The target is a chalcone isomerase domain-containing protein from Sphingomonas.

Target sequence: MLGLLIAASVAASNPGWAKFSRQTIGIGPTVTIGRFDEKGTKRSIHWFRFQEDVRVQKDKARTLWADSRNCPAVRTALDALSDVRFGVQAPPDRNDGPVVIQLDGVGYTFENRLAFGPGKEIVSIYARERSPLAIWIDATLDGLKPCWSETAPEQ

Starting minibinder: MSLIEEVREIAKEAIRVLFRVVKKLFPDLDPSDFVIEDGEPEPYPPGEIDIDENDPDYKEFERLVEELKEKTSPSYVDRLVNQVLSKMEERQ

Predicted structure:
Amino acid sequence: MLGLLIAASVAASNPGWAKFSRQTIGIGPTVTIGRFDEKGTKRSIHWFRFQEDVRVQKDKARTLWADSRNCPAVRTALDALSDVRFGVQAPPDRNDGPVVIQLDGVGYTFENRLAFGPGKEIVSIYARERSPLAIWIDATLDGLKPCWSETAPEQ
Amino acid sequence: MSLIEEVREIAKEAIRVLFRVVKKLFPDLDPSDFVIEDGEPEPYPPGEIDIDENDPDYKEFERLVEELKEKTSPSYVDRLVNQVLSKMEERQ
């Protein structure tokens, strides 16, 4: 009986249902999106987990959290996500001038772990700067800045 | 030097070495036709060039690619390499 009164934090290894990243030359943070049902009410509580790239560390990479109970930007981001149109944004680069090799820009990814079928399929989307997905990722990261906490959400 | 600057310089060196490798197969390939610009590498299919695996320049290229994959994401490195090879193949 006492154990039912102790809240458990979201596990650091919880895969969530989606993941996105913003990377410069392949280096950058990853954000995982998940949810749980609030005890008692059964309301969905949505959480974001920010993980710095382990390759960019002086000591250790940080893990930060935000959830929809304390951070309105979480729901704002999720509402806006439903309006994002996913598509291939990289047109062919063909011309008679110099051949351009692109090396150093910002790449955006979004993965949905449960988008299709019985939950084993992954849809992965790659997008360039200024695409609708890139705009959503940048706006979401900006909106979450005041919300980040080192404490995982208690379920 | 930051990690990003370090990766950029290793990537540039890998591209230069790869050019030496491919030029042995396509001697008319002109280095002045290629420019490096800021931008995210687009996805290209893997190259189909039959490279001599014993070529010392190719071995150096592979070492640089391995170093890149230790310092940044392997998918970024794959996109960069595939972009470069595909564009060299298309020019020749």

Every structure and binding outcome here is a computed prediction, not a measurement.

## Trial 1: Positions 36 and 40

Can I order I36L+E40A without worrying about losing binding?

Prediction: Yes, binding should improve, and this becomes the current lead. On the binder's strand, residue 36 shifts its packing from target L103 to I101. In the following loop, E40 lies against target V106, G107 and Y126 and hydrogen-bonds to Y126, whereas A40 settles against G105. Some backbone hydrogen bonds nearby are lost, so a better side-chain fit may compensate, though neither swap is tested alone.

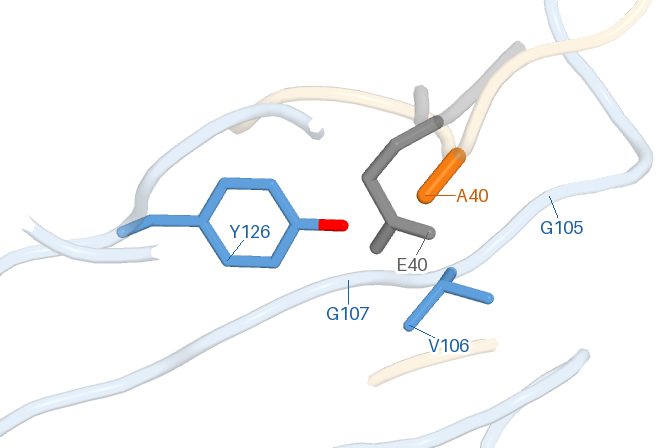
E40A is shown with the old side chain gray, the new one orange, and target G105, V106, G107 and Y126 blue. Only one of the repeated predictions is pictured each time, with dashes for its possible hydrogen bonds; the discussion ignores those that don't recur across predictions.

## Trial 2: Position 43

What effect does P43N have on affinity for the target?

Prediction: Affinity increases, and the swap joins the current lead. Proline and asparagine both rest on target Y126, but binder A40 now packs against target R128 and bonds to it through its backbone, while binder K87 loses its hydrogen bond to target V100. Removing proline's rigid ring may let the loop settle more comfortably.

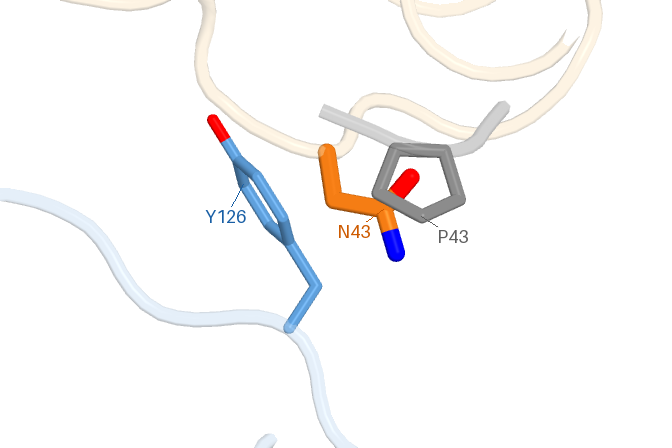
P43N is shown beside target Y126.

## Trial 3: Positions 37 and 38

What would you expect E37T+D38S to do to binding strength, if anything?

Prediction: Probably nothing, so the current lead stays. On the strand, T37 adds contact with target Q102 and a backbone bond to L103. However, binder residue 38 gives up its backbone bond to Q102, and binder P41 loses its packing on Q102 and L103. The gains and losses plausibly cancel.

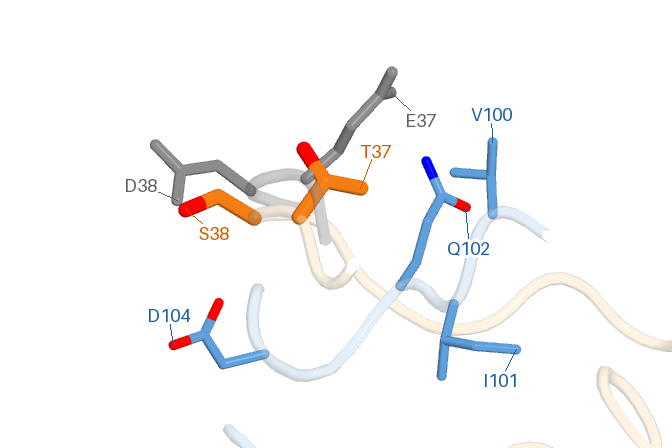
E37T+D38S is shown with target V100, I101, Q102 and D104.

## Trial 4: Position 11

Could you say whether A11N is a favourable change for binding?

Prediction: No, it is strongly unfavourable and is dropped. A11, in the binder's first helix, has no steady target contact, yet with asparagine the binder cannot be placed reliably. Lost contacts do not explain this; a larger, polar side chain may simply not fit there.

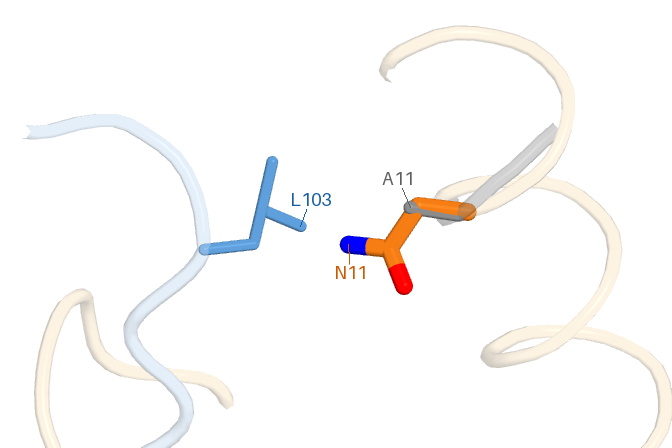
A11N is laid onto the earlier design's pose near target L103.

## Trial 5: Position 35

Can I make V35L without losing binding?

Prediction: Yes, binding should hold steady, though the current lead keeps valine. Either residue touches target P98 and forms backbone hydrogen bonds with V99 and I101. Strand pairing uses main-chain atoms, which may be why a slightly longer side chain matters little.

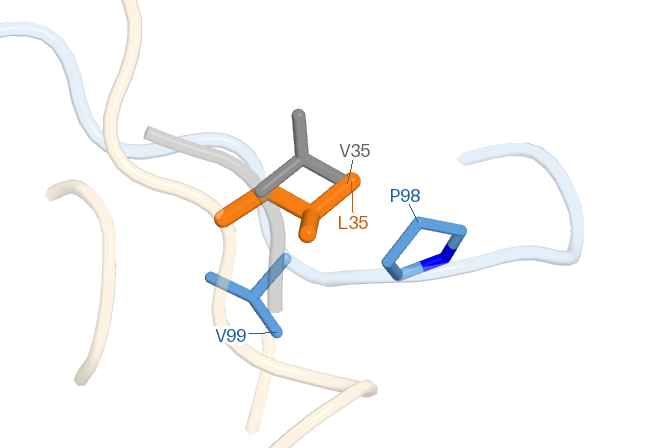
V35L is shown beside target P98 and V99.

## Trial 6: Positions 7, 42 and 72

How does V7A+E42F+T72H affect affinity?

Prediction: Affinity decreases sharply, and the current lead stands. Shortening V7 in the first helix removes its packing on target I25 and I27. In the binder's loops, F42 still touches target R128 but cannot form glutamate's salt bridge, and H72 lacks threonine's hydrogen bond to the backbone of target G26. Any of these losses could contribute.

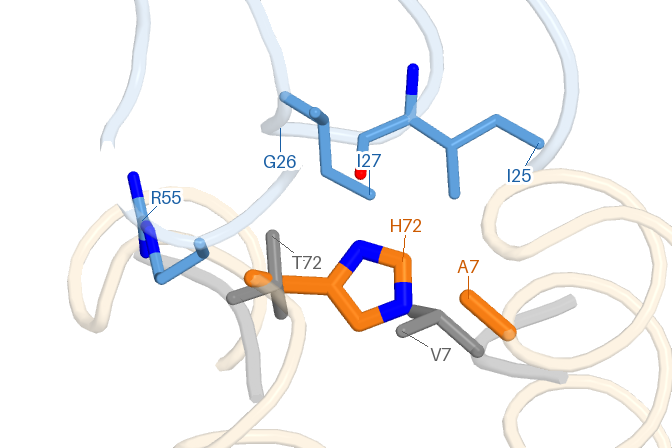
T72H and V7A are shown with target I25, G26, I27 and R55.

## Trial 7: Positions 37, 72 and 90

What should E37D+T72V+E90D do to the strength of binding?

Prediction: Probably weaken it, so these swaps are set aside. Valine resembles threonine in shape but has no hydroxyl, and residue 72 loses its hydrogen bonds to the backbone of target I25 and G26, along with its own backbone bond to R55. That is a plausible cause, although D90 in the third helix also loses a bond to target N95. D37 keeps the same strand contacts.

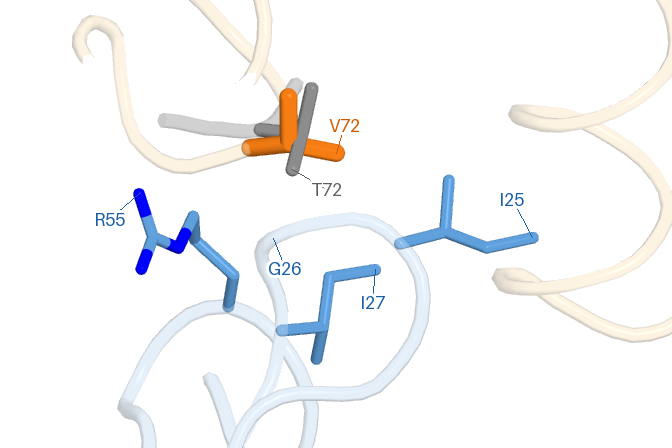
T72V is shown with target I25, G26, I27 and R55.

## Trial 8: Positions 4, 44 and 90

Is I4K+Y44I+E90Q a favourable change for binding?

Prediction: It is neutral, and the current lead is unchanged. In the first helix, K4 replaces packing on target T24 with a hydrogen bond and still touches I27. Loop residue 44 lets go of target P92, and residue 90 loses its hold on target R94 and N95. The swaps may offset one another, or each may matter little.

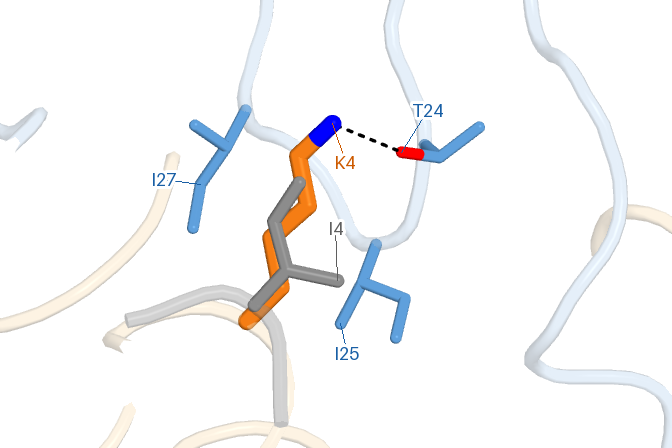
I4K is shown with target T24, I25 and I27.

## Trial 9: Positions 76, 84 and 89

Can I order Y76R+V84F+E89D and expect to keep binding?

Prediction: No, binding likely drops steeply, and none of these third-helix swaps is kept. R76 retains tyrosine's contacts with target I25, G26 and L103, F84 still meets I101, and residue 89 has no steady contact either way. Yet binder V7, R8 and I15 all lose packing. Added charge at 76 or bulk at 84 may disturb how the helices sit.

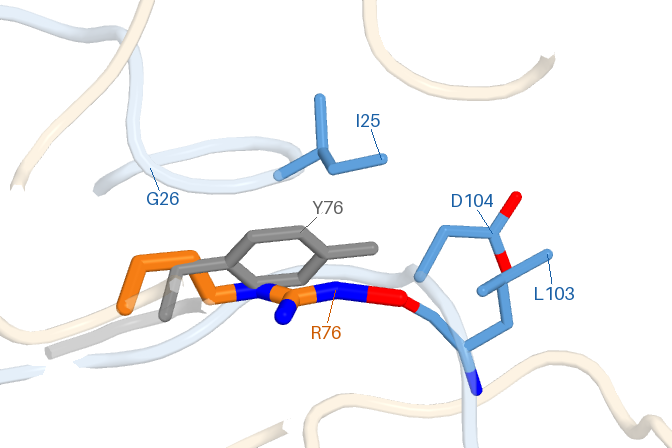
Y76R is shown with target I25, G26, L103 and D104.

## Trial 10: Positions 35, 40 and 46

What is the effect of V35Y+A40Q+P46Y on affinity?

Prediction: Affinity decreases greatly, so the current lead remains. Y35 preserves the strand pairing, and loop residue 46 makes no lasting contact before or after. Q40 reaches target G107 and Y126 but abandons alanine's contacts with G105 and R128, and binder E42 loses packing on R128. The longer side chain may displace the loop, though its effect is not isolated.

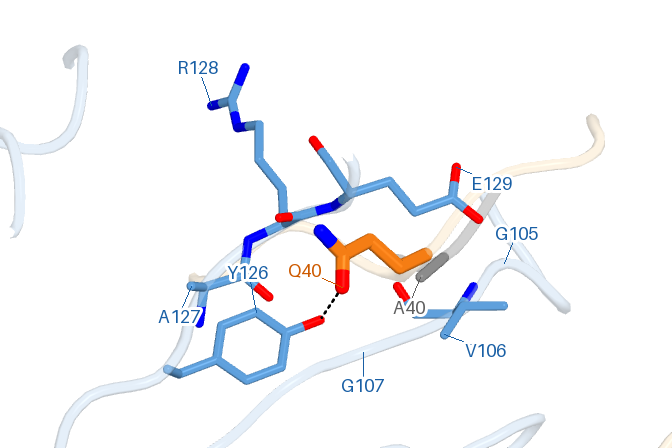
A40Q is shown with target residues including G105, V106, G107, Y126 and R128.

## Trial 11: Positions 40 and 89

What would you expect A40S+E89R to do to binding?

Prediction: Probably weaken it, and the pair is left behind. S40 hydrogen-bonds to target Y126 and pairs with the backbone of D104, but gives up G105 and R128. Residue 89 still has no steady partner. Even a small polar group at 40 may draw the loop into a poorer position, although the charge reversal at 89 could also matter.

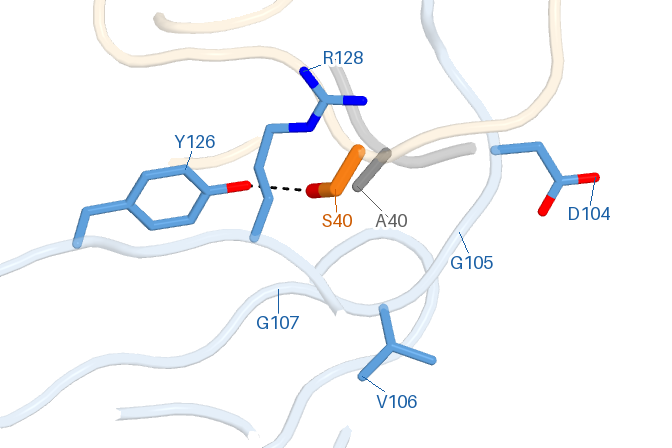
A40S is shown with target D104 to G107, Y126 and R128.

## Trial 12: Positions 4, 73 and 76

Could you say whether I4K+S73T+Y76F favours binding?

Prediction: Yes, it is favourable, and all three swaps enter the current lead. K4 hydrogen-bonds to target T24 and lies along I25 and I27. Loop residue T73 keeps serine's packing on target G26 and adds hydrogen bonds to the G26 backbone and R55. F76 trades tyrosine's bond to the backbone of target L103 for packing on that residue, which suits a nonpolar ring. Since I4K also appears in a neutral combination, the other swaps may matter more, but none is isolated.

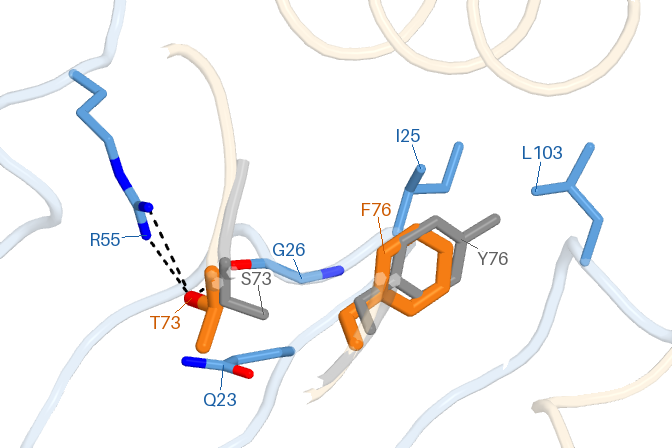
Y76F and S73T are shown with target Q23, I25, G26, R55 and L103.

## Trial 13: Positions 11, 43 and 72

Can I introduce A11K+N43Y+T72L without losing binding?

Prediction: No, binding likely drops severely, and the swaps are discarded. In the current lead, A11 touches target L103, N43 rests on Y126, and T72 bonds to I25, G26 and R55. The variant yields no dependable bound structure to compare. Crowding at 11 and loss of the hydroxyl at 72 would both fit earlier trials.

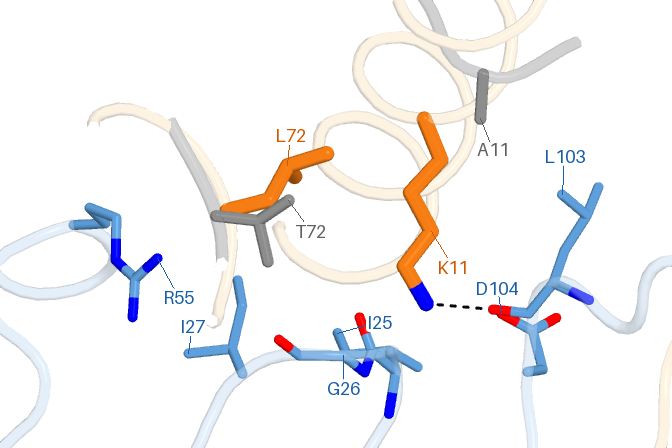
T72L and A11K are shown with target I25, G26, I27, R55, L103 and D104.

## Trial 14: Positions 3, 39 and 83

How does L3E+G39N+Q83F affect affinity?

Prediction: Affinity decreases markedly, leaving the current lead in place. In the first helix, E3 only grazes target I27 and R55, where leucine packs. Loop residue N39 touches target Q102 but loses glycine's backbone bond to D104, perhaps because that geometry needs glycine's flexibility. In the third helix, F83 cannot supply glutamine's hydrogen bond to the Q102 backbone. The blame cannot be divided among them.

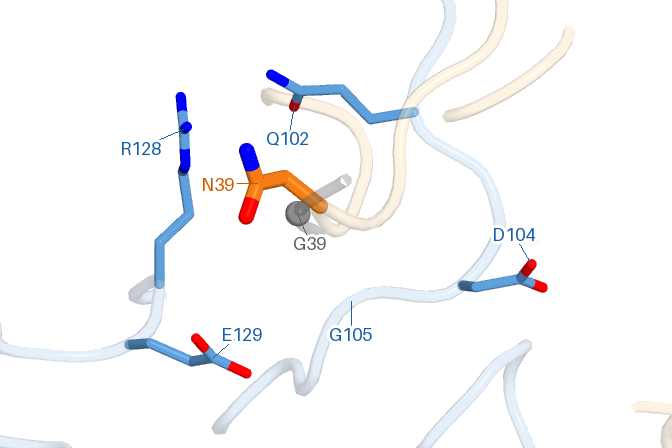
G39N is shown with target Q102, D104, G105, R128 and E129.

## Trial 15: Position 84

What is V84R likely to do to binding strength?

Prediction: Probably weaken it greatly, so valine stays. From the third helix, V84 sits against target V99 and I101, while the arginine variant has no reliable placement on the target. A long, charged side chain is probably hard to bury against this nonpolar patch.

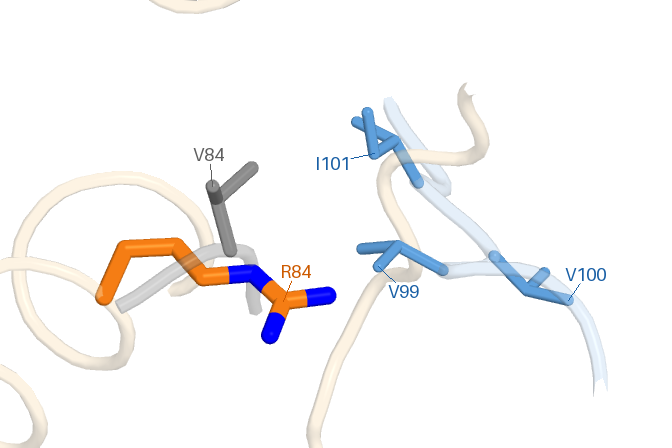
V84R is laid onto the earlier design's pose beside target V99, V100 and I101.

## Trial 16: Positions 37, 87 and 88

Is E37I+K87L+M88Y favourable for binding?

Prediction: No, it is strongly unfavourable and is not carried forward. I37 adds packing on target Q102 and a backbone bond to L103. In the third helix, L87 still touches target V99 but loses lysine's hydrogen bond to N95, and residue 88 goes from brushing V99 to no steady contact. Binder K12 and V35 also lose packing. These modest changes do not clearly explain so large a drop.

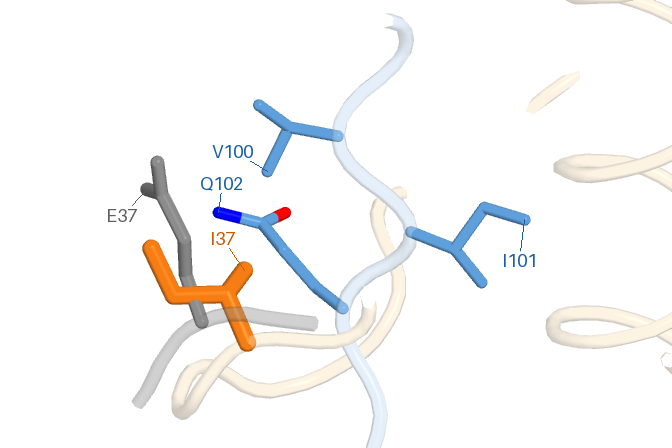
E37I is shown with target V100, I101 and Q102.

## Trial 17: Position 73

Can I order T73E without worrying about binding?

Prediction: Yes, binding should hold steady, and the current lead keeps threonine. E73 still lies against target G26 but exchanges threonine's hydrogen bonds to G26 and R55 for a salt bridge with R55, apparently an even trade.

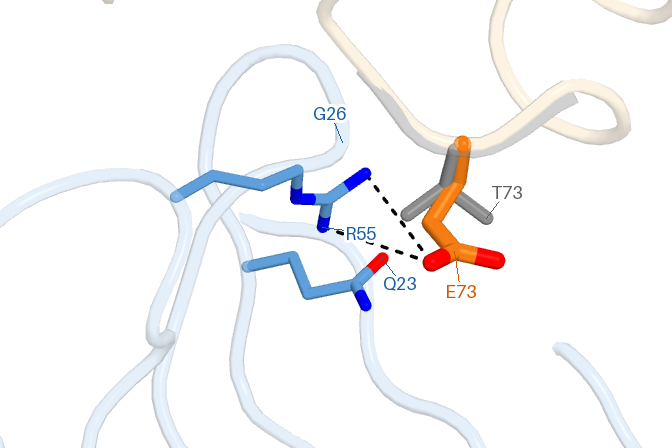
T73E is shown with target Q23, G26 and R55.

## The resulting design

The best design comes from trial 12, carries I4K+I36L+E40A+P43N+S73T+Y76F, and is predicted to bind far better than the start.

Final sequence: MSLKEEVREIAKEAIRVLFRVVKKLFPDLDPSDFVLEDGAPENYPPGEIDIDENDPDYKEFERLVEELKEKTTPSFVDRLVNQVLSKMEERQ

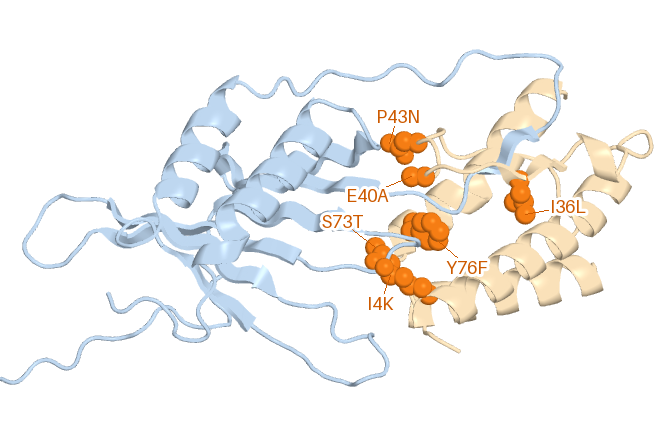
The final complex is shown with the target pale blue, the binder pale orange, and side chains that differ from the start as orange spheres.

## What this target wants

The predictions favour a binder whose residues 33 to 39 pair, backbone to backbone, with the target stretch from V99 to D104. Valine or leucine serves at 35, and the best design keeps glycine at 39. Around this pairing, binder A11, I15, F34, L36, F76, L80 and V84 cover the nonpolar target residues V99, I101 and L103.

At target T24 to I27 and R55, the favoured arrangement combines nonpolar packing from binder L3, V7 and F76 with hydrogen bonds from K4, T72 and T73, and glutamate does about as well at 73. Near target Y126 and R128, the predictions favour a binder loop with a small, nonpolar A40, an acidic E42, and asparagine over proline at 43.

The clearest things to avoid are a larger polar residue at binder position 11 and a long, charged one at 84, each predicted to be very damaging alone. Replacing T72 or putting a polar side chain at 40 also consistently accompanies weaker predicted binding, although that evidence comes only from combined swaps.